The target is a bacterial protein containing an ABM (antibiotic biosynthesis monooxygenase) domain. The site is a helical stretch of its surface that mixes nonpolar side chains with polar and charged ones.

Target sequence: MHARTSVLELAVFTVKPEARADMPILRMQLRAVIAQFPGLIDYQPFSPMDGDDRFVDIAHWQDLASAQAVAQAFAEGDARFAPYMAAIEELQLMQHFLPG

Starting minibinder, 91 residues: ETLGERLAKEIFEELLEINNAGGEVPKEEFERLIKLAISILEEAAKESTNPEEKKMLEKAVKVLKKVVELIKKGDFEGVRKELEKFLKENQ

Modelled complex:
């Protein structure tokens, strides 16, 4: 099976303790930001299980270029990501994957 | 419906759910969440180039500033009414 056009983006991260309660609202804001970038198919946020501290963001993008554009803007500190970035304590994984 | 309009509605829906949960979130934490929402919506209003979106976002901020004062008074029924009114007016 050869290359598919869509790309999965997986982020695994912890947040500052004081930001934990903010995450539902911060994730609504993040969704509004990433929807401004071309190629967003879907965004699904996940919260930690009881006793864990890891959050997961999953996004699907129409192609790698679309996923890379948003990842680059995030890495460069685009001001629209500032509230979300300020909440992150440790970004443990940020990676793009082809469909299975 | 624009992205900013959807954002404001989603935030109000979440805040309404928190308020309706009745004390699971401490008063000070709820006030902080409202202030975060104000900050987010103020920035969205500032960046908006759509007059209708900007007007709705500015109204949303005004309502949430009133909600902060209601929370300080412990008037959570007033909070519910203000949040519901905004959502009804912007269906």
């Amino acid at each position: 099976m050869h290359a598919r056009t869509s790309v999965l983006e997986l982020a695994v991260f912890t947040v500052k303790p004081e930001a934990r309660a903010d995450m539902p609202i911060l994730r609504m804001q993040l969704r509004a930001v990433i929807a401004q970038f071309p190629g967003l198919i879907d965004y699904q946020p996940f919260s930690p299980m009881d006793g864990d501290d890891r959050f997961v963001d999953i996004a699907h993008w129409q192609d790698l270029a679309s996923a890379q554009a948003v990842a680059q803007a995030f890495a460069e500190g685009d001001a629209r990501f500032a509230p979300y970035m300020a909440a992150i304590e440790e970004l443990q994984l940020m990676q793009h994957f082809l469909p299975g | 419906e624009t992205l900013g309009e959807r954002l404001a509605k989603e935030i109000f829906e979440e805040l309404l759910e928190i308020n309706n949960a009745g004390g699971e979130v401490p008063k000070e934490e709820f006030e902080r969440l409202i202030k975060l929402a104000i900050s987010i919506l103020e920035e969205a209003a500032k960046e908006s180039t759509n007059p209708e979106e900007k007007k709705m976002l500015e109204k949303a901020v005004k309502v949430l500033k009133k909600v902060v004062e209601l929370i300080k008074k412990g008037d959570f029924e007033g909070v519910r009414k203000e949040l519901e009114k905004f959502l009804k007016e912007n269906q």

The binder's first two helices face the target roughly from A21 to Q36. Every structure and change in binding described here is computed, not measured. Each round makes substitutions in the baseline, the best design so far.

## Round 1: position 40

Q: Binder I40, on helix 2, rests against target Q29. What happens to binding if we go with I to T at position 40?

A: Predicted binding gets much weaker, and no reliable bound arrangement emerges. Threonine is branched like isoleucine, but its hydroxyl probably sits poorly in a spot suited to hydrocarbon.

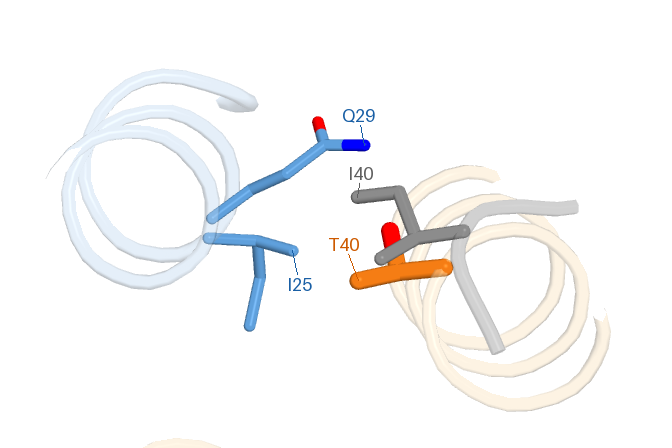
I to T at position 40, with the old side chain gray, the new one orange, and target I25 and Q29 blue. Throughout, dashed lines are the polar contacts of just the one model drawn; the discussion ignores those that don't recur across predictions.

## Round 2: position 40 again

Q: True or false: I to V at position 40, beside target Q29, would favor binding relative to the baseline.

A: True, as predicted, and V40 joins the baseline. Valine keeps the Q29 contact, though binder I11 loses its packing against target I25. A smaller side chain that stays nonpolar seems to fit better.

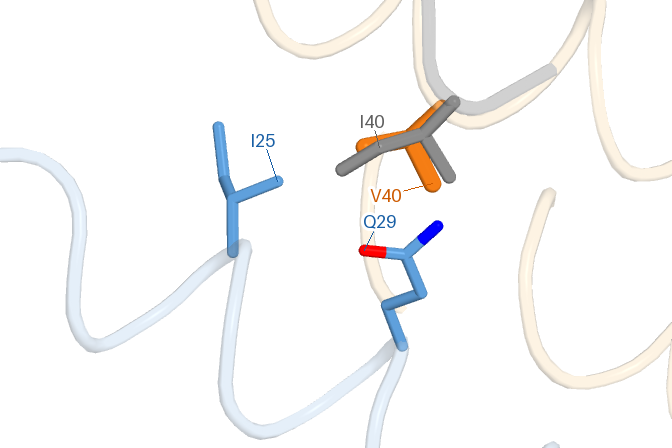
I to V at position 40, with target I25 and Q29.

## Round 3: positions 6 and 7

Q: On helix 1, R6 lies near the like-charged target R31, and L7 touches target M28. Would R to D at position 6 with L to Y at position 7 make a stronger or weaker binder?

A: Much weaker, by prediction, with no dependable complex. Aspartate should relieve the repulsion, so the bulky tyrosine is the likelier culprit, but this round cannot separate them.

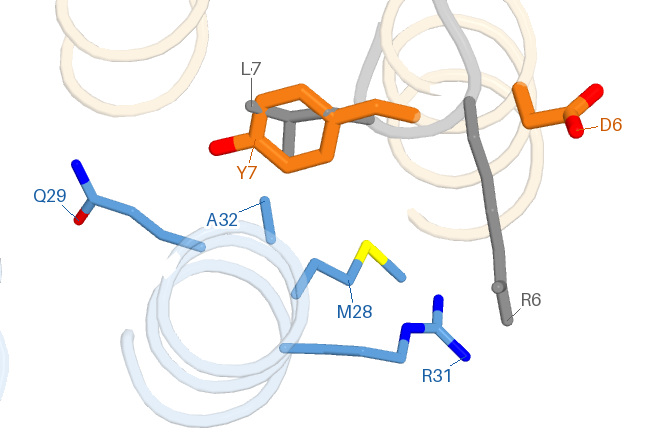
R to D at position 6 and L to Y at position 7, with target M28, Q29, R31 and A32.

## Round 4: positions 10 and 33

Q: Binder E10 meets target M28, and binder L33 meets target I25. Is the variant with E to L at position 10 and L to I at position 33 worse than the baseline?

A: Yes, it is predicted to be far worse, and its placement is uncertain. Either the lost charge or isoleucine's branching near the backbone could be responsible.

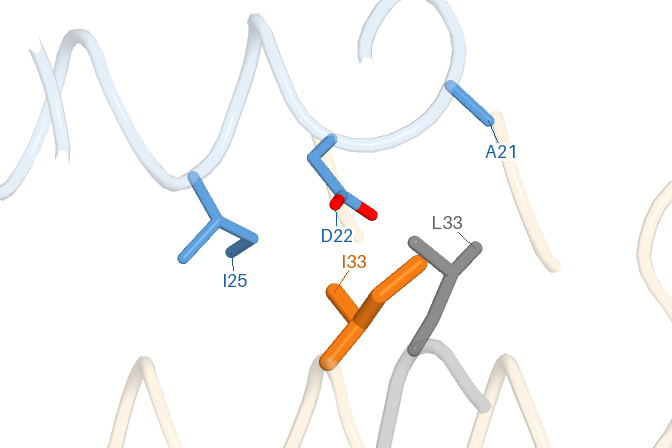
L to I at position 33, with target A21, D22 and I25.

## Round 5: position 3

Q: Binder L3, at the start of helix 1, leans on target A35. What happens with L to I at position 3?

A: Predicted binding improves, and I3 is carried forward. It touches both A32 and A35 on the target, and binder L7 also picks up A32. Isoleucine's shape may sit more snugly over these small alanines.

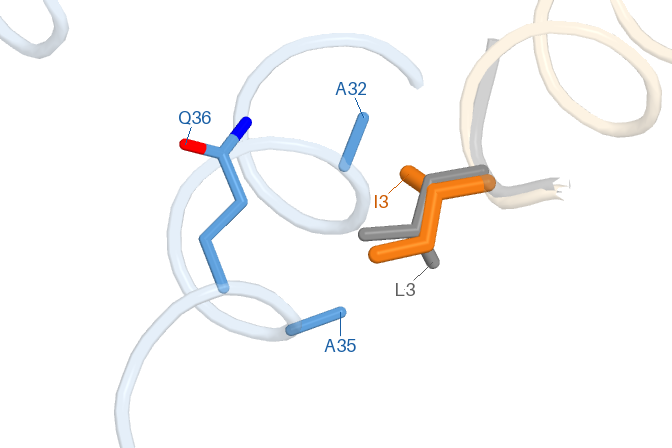
L to I at position 3, with target A32, A35 and Q36.

## Round 6: position 7

Q: Binder L7 now contacts target M28 and A32. True or false: L to Y at position 7, on its own, would favor binding.

A: False; it is predicted to disfavor binding strongly, leaving no trustworthy fit. The ring is probably too large here, which could also account for round 3.

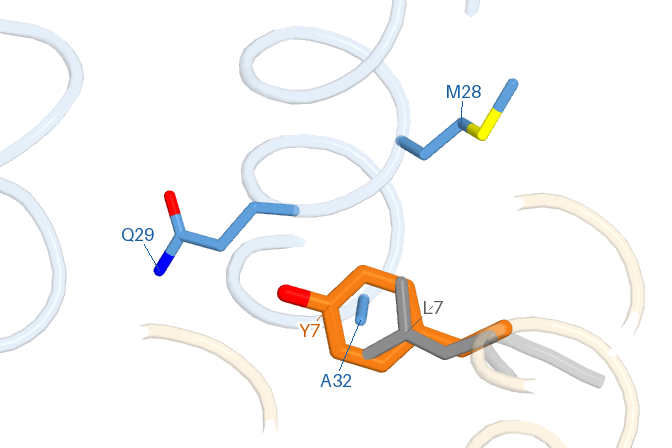
L to Y at position 7, with target M28, Q29 and A32.

## Round 7: position 36

Q: Binder L36, on helix 2, nestles among target D22, I25 and L26. With L to K at position 36, would you call the result stronger or weaker?

A: Far weaker in the prediction, with no well-defined complex. Lysine could in principle pair with D22, but burying a charge against I25 and L26 likely costs more.

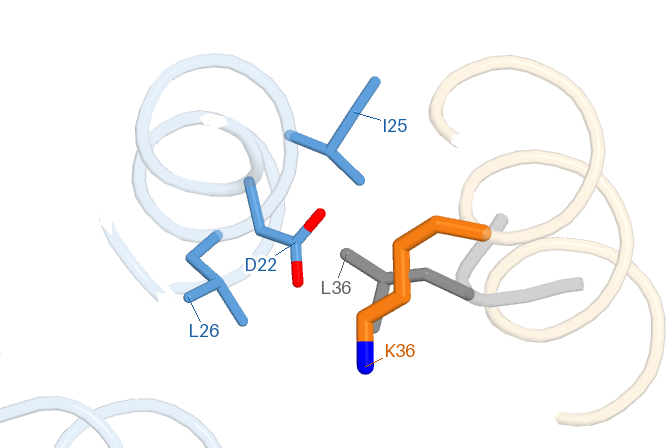
L to K at position 36, with target D22, I25 and L26.

## Round 8: position 10

Q: Binder E10 lies against target M28. Is the variant with E to W at position 10 worse than the baseline?

A: Yes, predicted binding is worse. Tryptophan reaches target M28, R31 and A32. Binder I3 gains target Q36, and binder I11 gains target I25 and M28, while binder E14 loses M28. These mostly added contacts do not explain the decline.

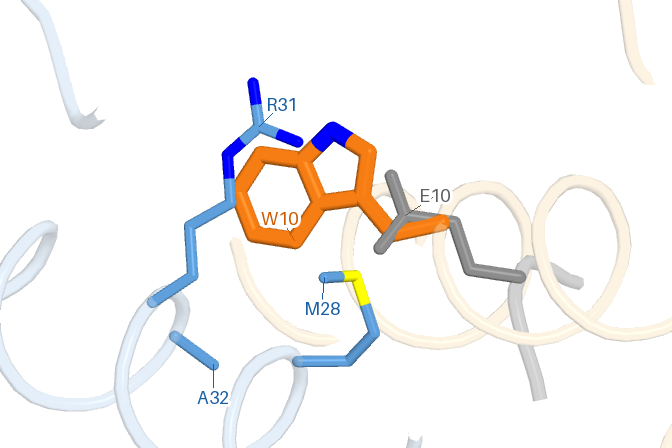
E to W at position 10, with target M28, R31 and A32.

## Round 9: positions 7 and 32

Q: Binder L7 touches target M28 and A32, while binder R32 forms a salt bridge with target D22. What happens with L to I at position 7 and R to V at position 32?

A: Computed binding drops sharply, and the binder has no clear placement. Valine cannot make the salt bridge, and isoleucine may fit differently from leucine; either could matter.

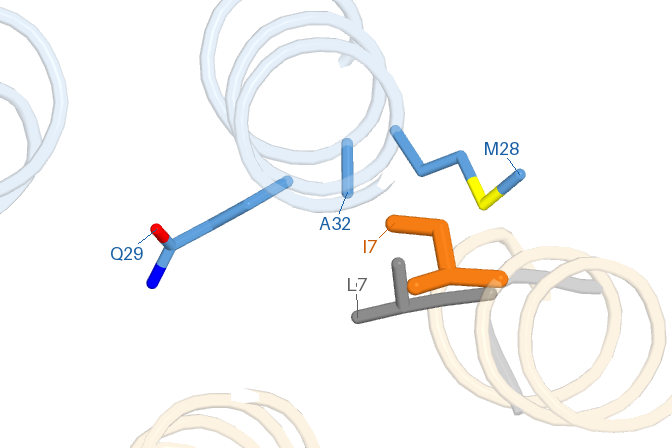
L to I at position 7, overlaid on the earlier design's pose, with target M28, Q29 and A32.

## Round 10: positions 3 and 40

Q: Binder I3 covers target A32 and A35, and binder V40 meets target Q29. True or false: I to A at position 3 with V to I at position 40 would favor binding.

A: False; the pair is predicted to weaken it. A3 keeps only target A32, I40 still meets Q29, and binder L7 and I11 gain target Q29 and I25, respectively. Losing the A35 contact and reversing round 2 may both contribute.

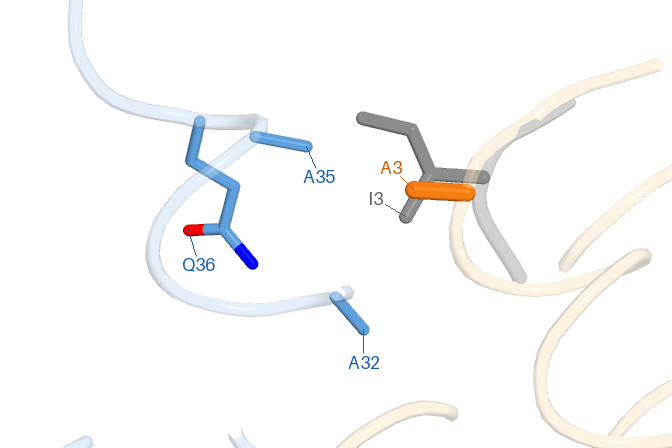
I to A at position 3, with target A32, A35 and Q36.

## Round 11: positions 11 and 29

Q: Binder I11 only grazes target I25 and M28, and binder E29 just brushes target A21. Would I to F at position 11 with E to V at position 29 give a stronger or weaker binder?

A: Much weaker, as modelled, with no convincing complex. Phenylalanine may crowd the interface, or valine may destabilize helix 2; such light contacts do not settle it.

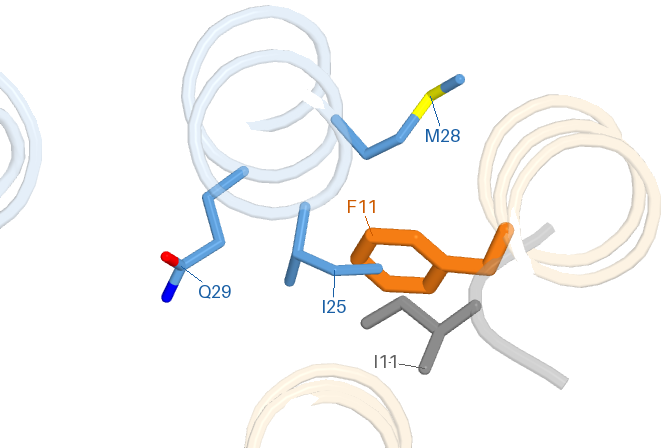
I to F at position 11, with target I25, M28 and Q29.

## Round 12: positions 11 and 33

Q: Binder I11 skims target I25 and M28, while binder L33 presses against I25. Is the variant with I to A at position 11 and L to Y at position 33 worse than the baseline?

A: Yes, far worse by prediction, and how it would dock is unclear. Alanine may leave a cavity, and tyrosine may overfill the space beside I25.

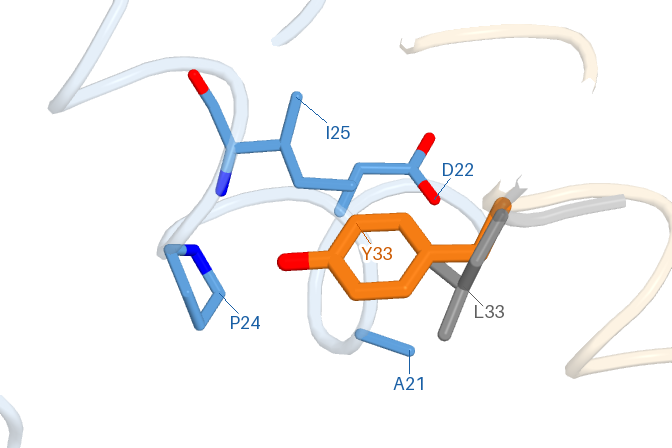
L to Y at position 33, overlaid on the earlier design's pose, with target A21, D22, P24 and I25.

## Round 13: positions 14 and 27

Q: E14, on helix 1, touches target M28, while K27, on helix 2, has no lasting target contact. What happens with E to Y at position 14 and K to P at position 27?

A: Predicted binding improves, and both substitutions enter the baseline. Y14 spreads across target P24, I25 and M28, a nonpolar patch that plausibly suits a ring. P27 makes no steady contact but might stabilize the start of its helix, so neither earns sole credit.

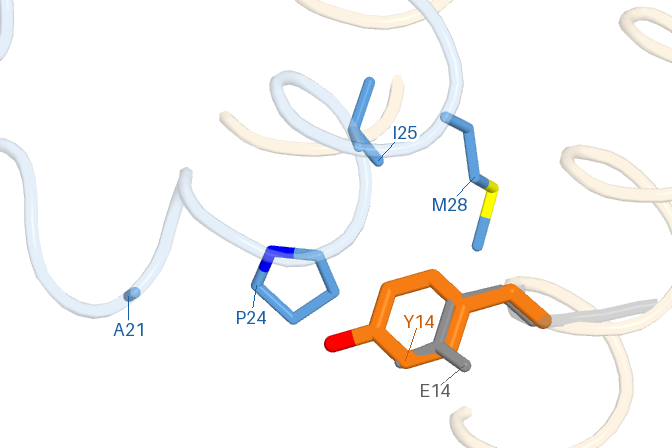
E to Y at position 14, with target A21, P24, I25 and M28.

## Round 14: positions 14 and 33

Q: Binder Y14 covers target P24, I25 and M28, and binder L33 also meets I25. True or false: Y to M at position 14 with L to G at position 33 would favor binding.

A: False; expected binding falls steeply, with no reliable arrangement. Methionine gives up the flat ring, while glycine removes a side chain and tends to loosen helices. Both could uncover I25.

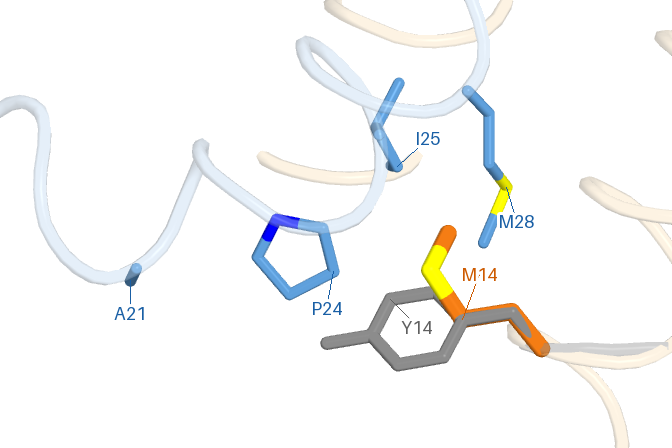
Y to M at position 14, overlaid on the earlier design's pose, with target A21, P24, I25 and M28.

## Round 15: position 40

Q: Binder V40 sits against target Q29. With V to Q at position 40, would you call the result stronger or weaker?

A: Far weaker, by prediction. Q40 still touches Q29, and binder L33 gains target D22, so contacts alone do not explain it. As with threonine, partly burying a polar group may be the cost.

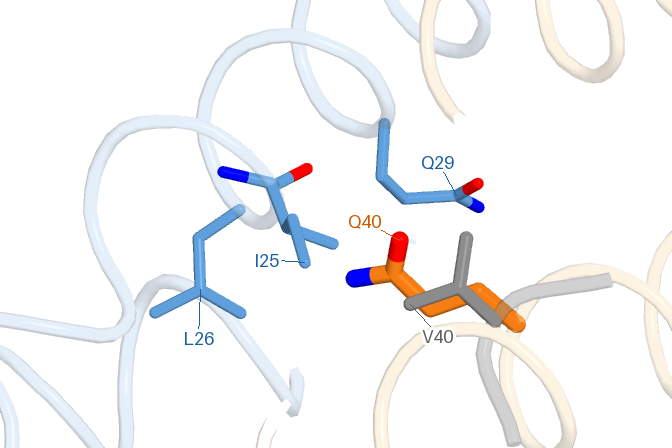
V to Q at position 40, with target I25, L26 and Q29.

## Round 16: position 7

Q: Binder L7 rests on target M28 and A32. Is the variant with L to K at position 7 worse than the baseline?

A: Yes, it is predicted to be much worse, with no credible bound position. Lysine probably forces a charge onto a nonpolar surface.

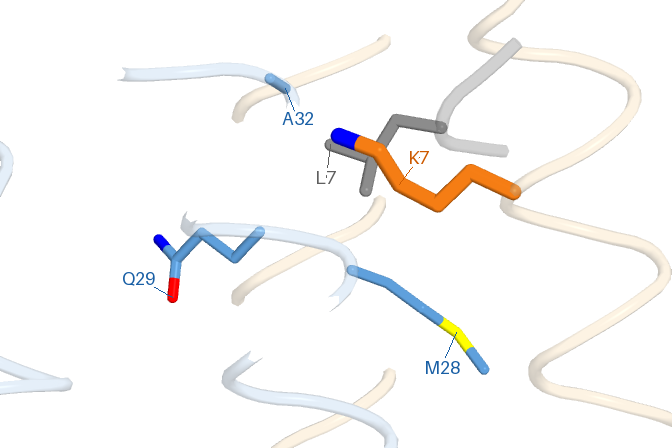
L to K at position 7, with target M28, Q29 and A32.

## What the predictions favor

The best design comes from round 13 and is predicted to bind far better than the start. It carries L to I at position 3, E to Y at position 14, K to P at position 27 and I to V at position 40.

Final sequence: ETIGERLAKEIFEYLLEINNAGGEVPPEEFERLIKLAISVLEEAAKESTNPEEKKMLEKAVKVLKKVVELIKKGDFEGVRKELEKFLKENQ

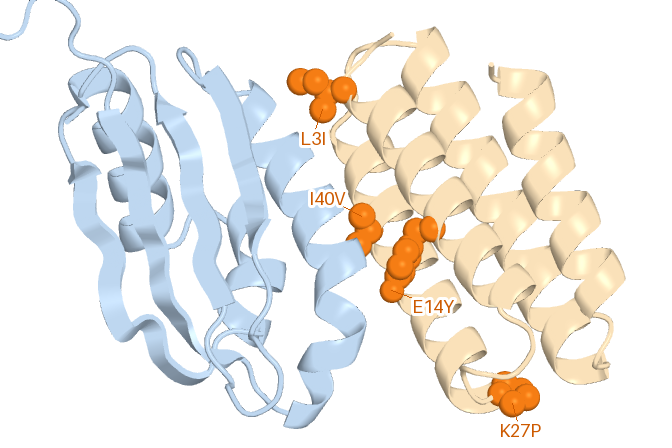
The final complex, with the target pale blue, the binder pale orange, and side chains that differ from the start as orange spheres.

The predictions favor a closely fitted, mostly nonpolar face. On helix 1, that means branched I3 over target A32, A35 and Q36, L7 against target M28 and A32, and E10 rather than tryptophan beside M28. Aromatic Y14, tested together with P27, covers target P24, I25 and M28.

On helix 2, the favored design places leucines at 33 and 36 around target I25 and a small, nonpolar valine at 40 against target Q29. It also retains the salt bridge from binder R32 to target D22, though no round isolates its value.

Avoid lysine at binder positions 7 and 36, a bulky ring at 7, and polar side chains at 40. Be cautious at 11 and 33, where every substitution came in a pair that fared badly. For this target, the predictions favor matching size and polarity over simply adding contacts.